Target, a DUF2249 domain-containing protein from Pseudomonadota: MSHDTLLDAGVHCFDARGVARRFRHAAIFGALEALHPGETMRFFNDHNPLPLIAQLRDRFGDRLTFSYRKTDPDLTVIDIGVTDPAATTQDKHANGGCCGSCG

Starting binder, a 120-residue nanobody: EVQLVESGGGLVQPGGSLTLSCAASGFTFSKYIMAWYRQAPGKKRELVAGIDLKGFTMYDDSVKGRFTISRDNAKNSVYLQMNSLRAEDTAVYYCARFDVRSQLGEPDVWGQGTLVTVSS

The site centers on a target helix bearing L50, P51, I53, Q55 and R57, flanked by H25, the loop residues H47 and N48, and a strand carrying Y68 and T71. The starting nanobody meets it with all three CDRs and part of its framework. Numbering runs sequentially along each chain, following no antibody scheme, and every change is to the binder. All structures and binding outcomes here are computed predictions, not measurements.

## Candidate 1: M58->I

For binding to the target, M58->I is predicted to be detrimental relative to the starting design, the initial baseline. In CDR2, M58 lies against target L50, I53 and Y68. Isoleucine yields no reliable pose, perhaps because its early branching fits this surface poorly.

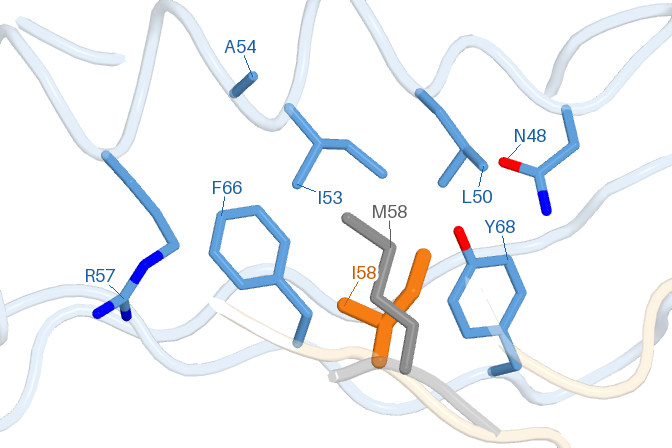
M58->I near target L50, I53 and Y68, with the old side chain gray, the new one orange and target residues blue. Throughout, dashed lines are the polar contacts of just the one model drawn; only those that persist from model to model count as bonds in the text.

## Candidate 2: F56->L

All told, the F56->L variant is expected to bind more weakly. F56 in CDR2 rests on target R57, and with leucine the binder cannot be placed confidently. Leucine may offer arginine too little, having neither an aromatic face nor an opposite charge.

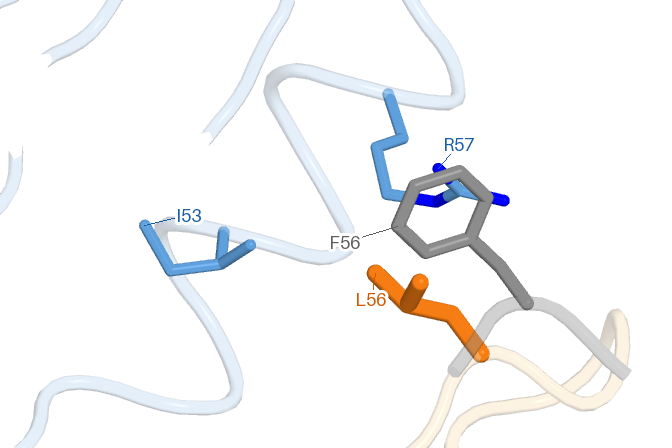
F56->L beside target I53 and R57.

## Candidate 3: D108->E

The computed effect of D108->E on binding is essentially null. Neither acid at this CDR3 position touches the target consistently. Binder K44 gains packing against target D74, but the baseline stays.

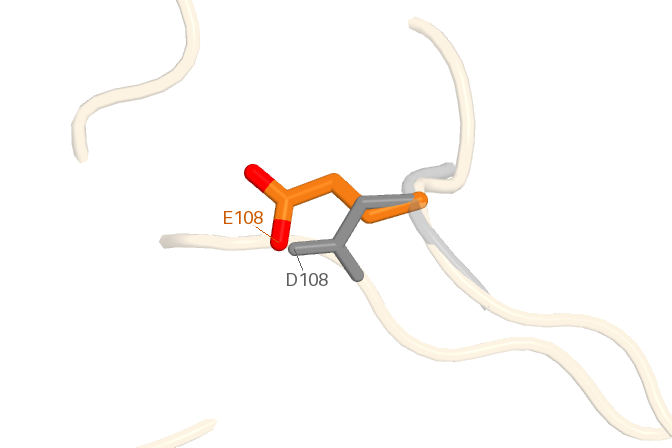
D108->E, with the old binder overlaid on the new pose and no target residue near enough to draw.

## Candidate 4: I33->V + G50->W

With I33->V + G50->W included, the binder is predicted to fall far below the baseline. I33 in CDR1 covers target L50 and P51, while G50 in CDR2 only grazes L50. No trustworthy pose emerges. Tryptophan may crowd the interface, though the shorter valine could also contribute.

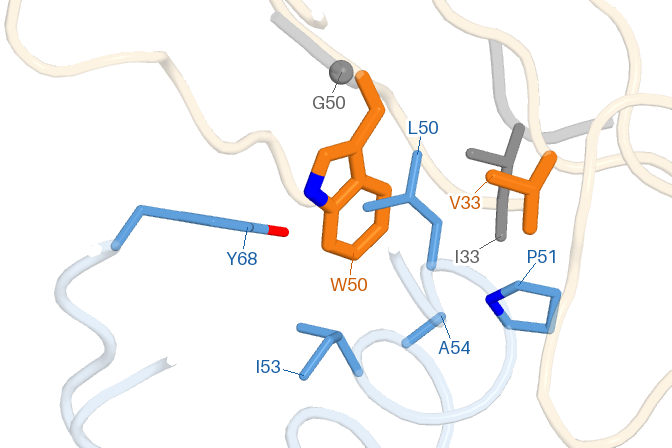
I33->V + G50->W around target L50, P51 and I53.

## Candidate 5: M58->W + L104->Q

For binding, M58->W + L104->Q is modelled as beneficial, and the pair enters the baseline. W58 keeps target Y68 and trades L50 and I53 for T71. In CDR3, the backbone hydrogen bond at position 104 moves from target H47 to R21, and binder Q103 reaches target R22. Either change could account for the gain.

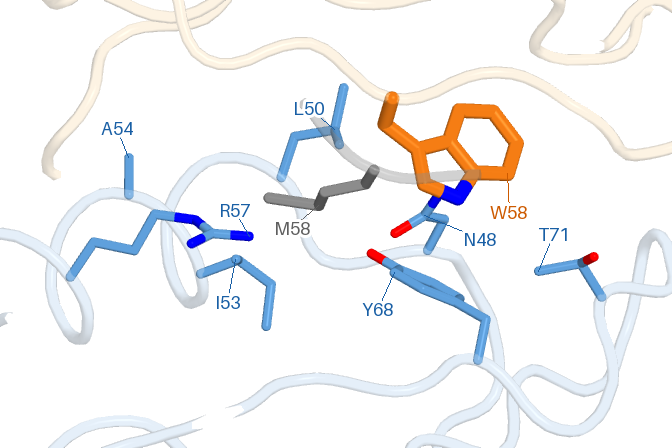
M58->W among target L50, I53, Y68 and T71.

## Candidate 6: F98->L + V100->I

Overall, the F98->L + V100->I variant is predicted to bind much as the baseline does, and is not kept. In CDR3, L98 retains target P51 but loses L50. I100 adds contact with target A54 while preserving the backbone hydrogen bond to Q55. Loss and gain may cancel.

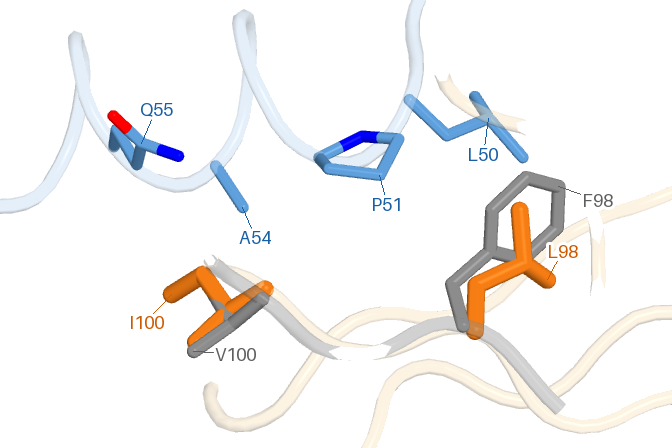
F98->L + V100->I beside target L50, P51, A54 and Q55.

## Candidate 7: G105->D

The predicted effect of G105->D is favorable, and it joins the baseline. Glycine in CDR3 only brushes the target. Aspartate hydrogen-bonds to target H25, H47 and the L52 backbone, and nestles against both histidines, P49 and P51. Its carboxylate appears to satisfy a small pocket of hydrogen-bond donors. Nearby, binder S102 gains a backbone hydrogen bond to target Q55.

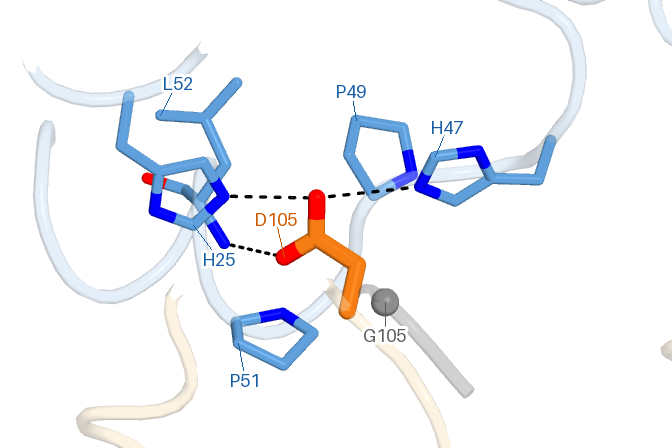
G105->D among target H25, H47, P49, P51 and L52.

## Candidate 8: D105->R + E106->R

As long as D105->R + E106->R is included, the binder is expected to underperform the baseline severely. R105 exchanges the aspartate's network for a salt bridge with target D46, close to the like charge of target R24. Position 106 loses the baseline's salt bridge to target R21. Both charge reversals plausibly hurt beside these arginines.

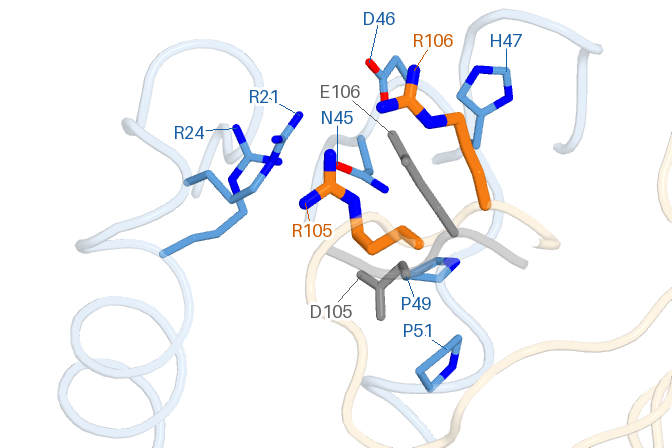
D105->R + E106->R near target R21, R24, D46 and H47.

## Candidate 9: F98->P

For binding, F98->P is computed to be strongly detrimental. Proline keeps target P51 but loses L50, and binder S102 lets go of target H25, P51 and Q55. Leucine also lost L50 in a tolerated pair, so proline's constraint on the CDR3 backbone is the likelier cause.

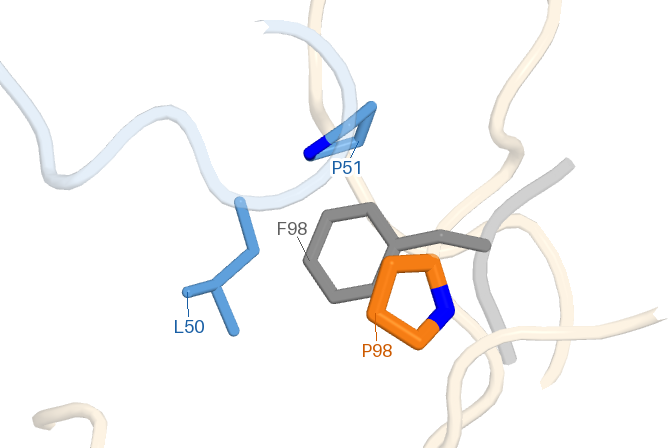
F98->P beside target L50 and P51.

## Candidate 10: G50->I

All told, the G50->I variant is predicted to bind far more weakly. Isoleucine presses on target L50 and P51, but the pose shifts: binder I33 leaves target L50, binder L47 leaves target N48, and binder K44 loses its salt bridge to target D74. Glycine apparently leaves room for the surfaces to meet.

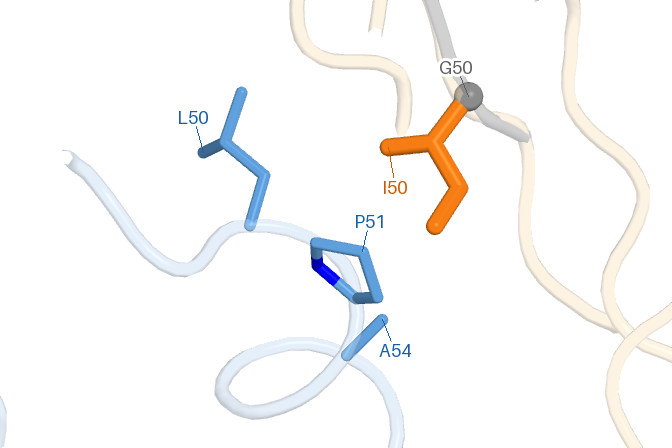
G50->I near target L50, P51 and A54, with the old binder overlaid on the new pose.

## Candidate 11: D105->V

The modelled effect of D105->V on binding is highly unfavorable. Valine touches target R21 and H47 but makes none of aspartate's hydrogen bonds, and binder Q104 loses its hold on R21. The pocket seems to need polar partners more than mere filling.

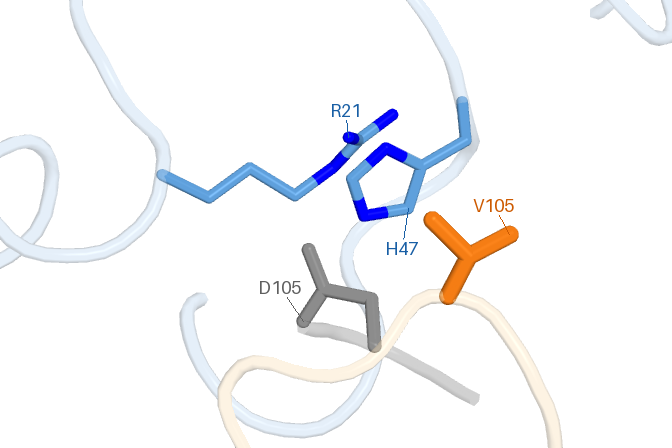
D105->V near target R21 and H47, with the old binder overlaid on the new pose.

## Candidate 12: Q103->Y

With Q103->Y included, predicted binding tracks the baseline closely, and glutamine stays. Tyrosine leans on target R22 instead of H25. Binder S102 loses the same contacts as with F98->P, suggesting that their loss alone need not be costly.

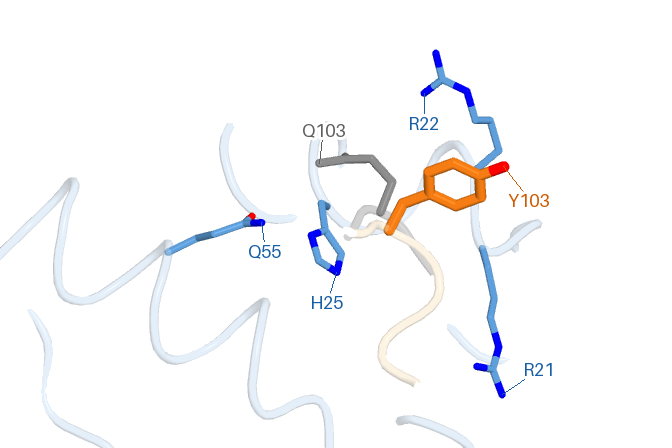
Q103->Y near target R21, R22, H25 and Q55.

## Candidate 13: G50->D + R101->L

For binding, G50->D + R101->L is predicted to be detrimental. D50 meets target L50, position 101 scarcely reaches target Q55 in either form, and binder D105 loses packing against target H25. Placing a charge against leucine may be the cost, although neither change is tested alone.

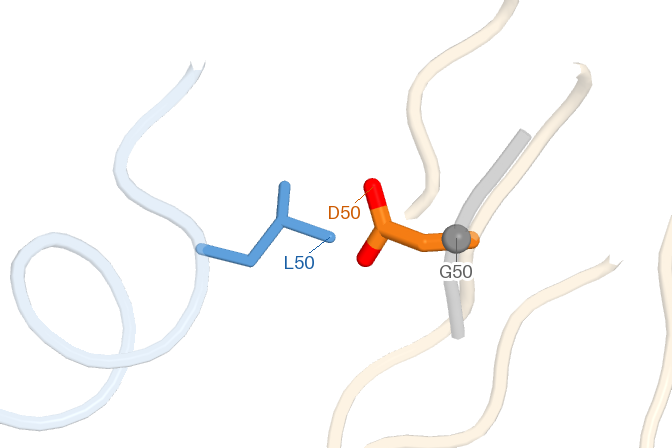
G50->D beside target L50.

## Candidate 14: F56->E + W58->H

On balance, the F56->E + W58->H variant is expected to bind more strongly, and it becomes the baseline. E56 still lies along target R57 and adds a salt bridge. H58 gives up target N48 and T71, regains L50, and both touches and hydrogen-bonds to Y68. In the binder's framework, E46 reaches target P73 and D61 hydrogen-bonds to the target T71 backbone. Better polar pairing probably helps, with credit belonging to the pair.

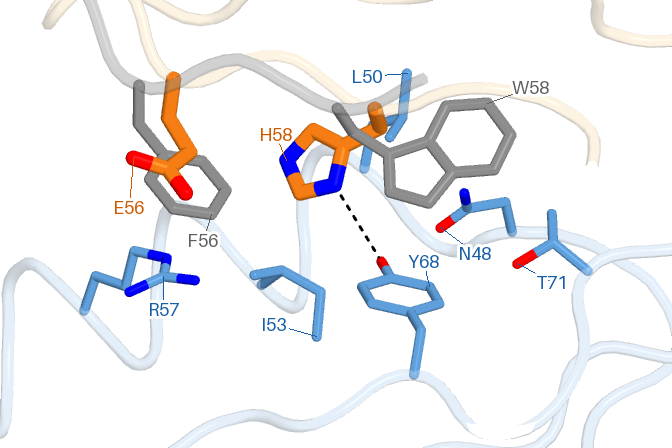
F56->E + W58->H among target L50, R57, Y68 and T71.

## Candidate 15: I33->M + V100->N

The computed effect of I33->M + V100->N on binding is sharply unfavorable. Yet M33 still covers target L50 and P51, and N100 keeps the backbone hydrogen bond to target Q55. The contacts do not explain the drop.

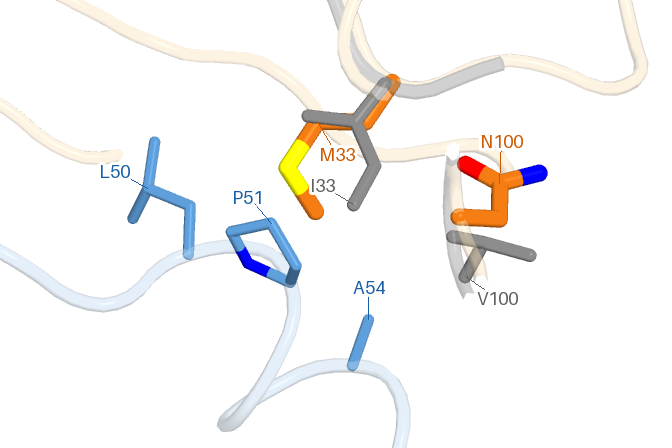
I33->M + V100->N near target L50, P51 and A54.

## Candidate 16: S102->Q + Q104->D

As long as it carries S102->Q + Q104->D, the binder is predicted to underperform the baseline. Position 102 loses its backbone hydrogen bond to target H25. D104 keeps the backbone bond to target R21 but no longer lies against R21 and R22. Either loss could matter.

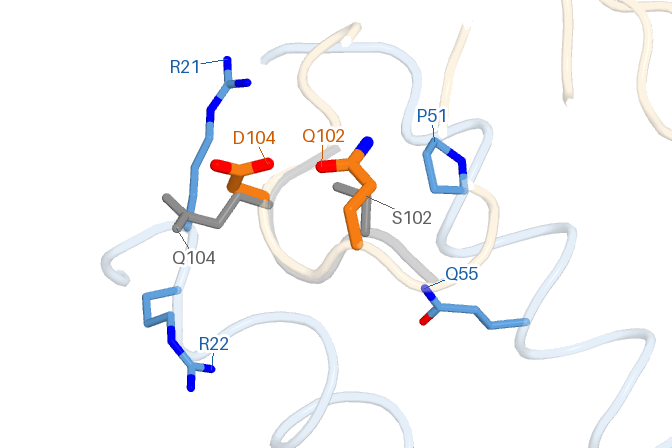
S102->Q + Q104->D near target R21, R22, P51 and Q55.

## The resulting design

Candidate 14 is the best overall, with predicted binding far better than the start. It carries F56->E + M58->H + L104->Q + G105->D.

Final sequence: EVQLVESGGGLVQPGGSLTLSCAASGFTFSKYIMAWYRQAPGKKRELVAGIDLKGETHYDDSVKGRFTISRDNAKNSVYLQMNSLRAEDTAVYYCARFDVRSQQDEPDVWGQGTLVTVSS

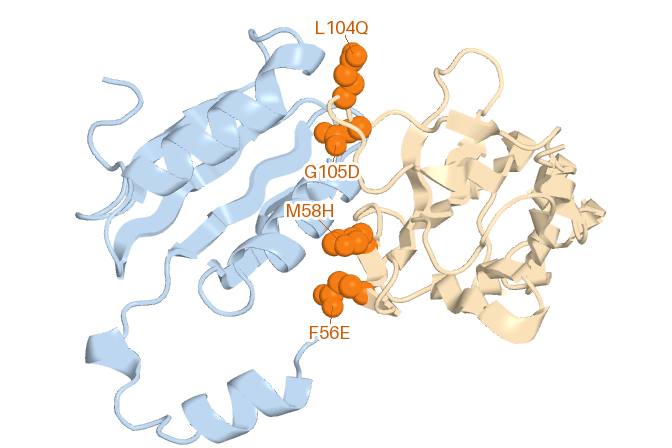
The final complex, with the target pale blue, the binder pale orange and side chains that differ from the start as orange spheres.

The predictions favor a hydrophobic center surrounded by specific polar contacts. Binder I33, L47 and F98 cover the target's L50 and P51 patch, with glycine at binder position 50 apparently leaving room for it. The clearest single preference is aspartate at 105, hydrogen-bonded to target H25, H47 and the L52 backbone. Glutamate at 56 facing target R57, a hydrogen-bonding ring at 58 against target Y68, and glutamine at 104 along target R21 are also favored, though each is supported only through paired changes. Binder positions 103 and 108 tolerate the substitutions tried.

The predictions disfavor bulk or charge at binder position 50, leucine at 56, isoleucine at 58, proline at 98, valine at 105, and arginines together at 105 and 106. Both pairs that replace I33 also fare very poorly, so isoleucine is the safer choice there.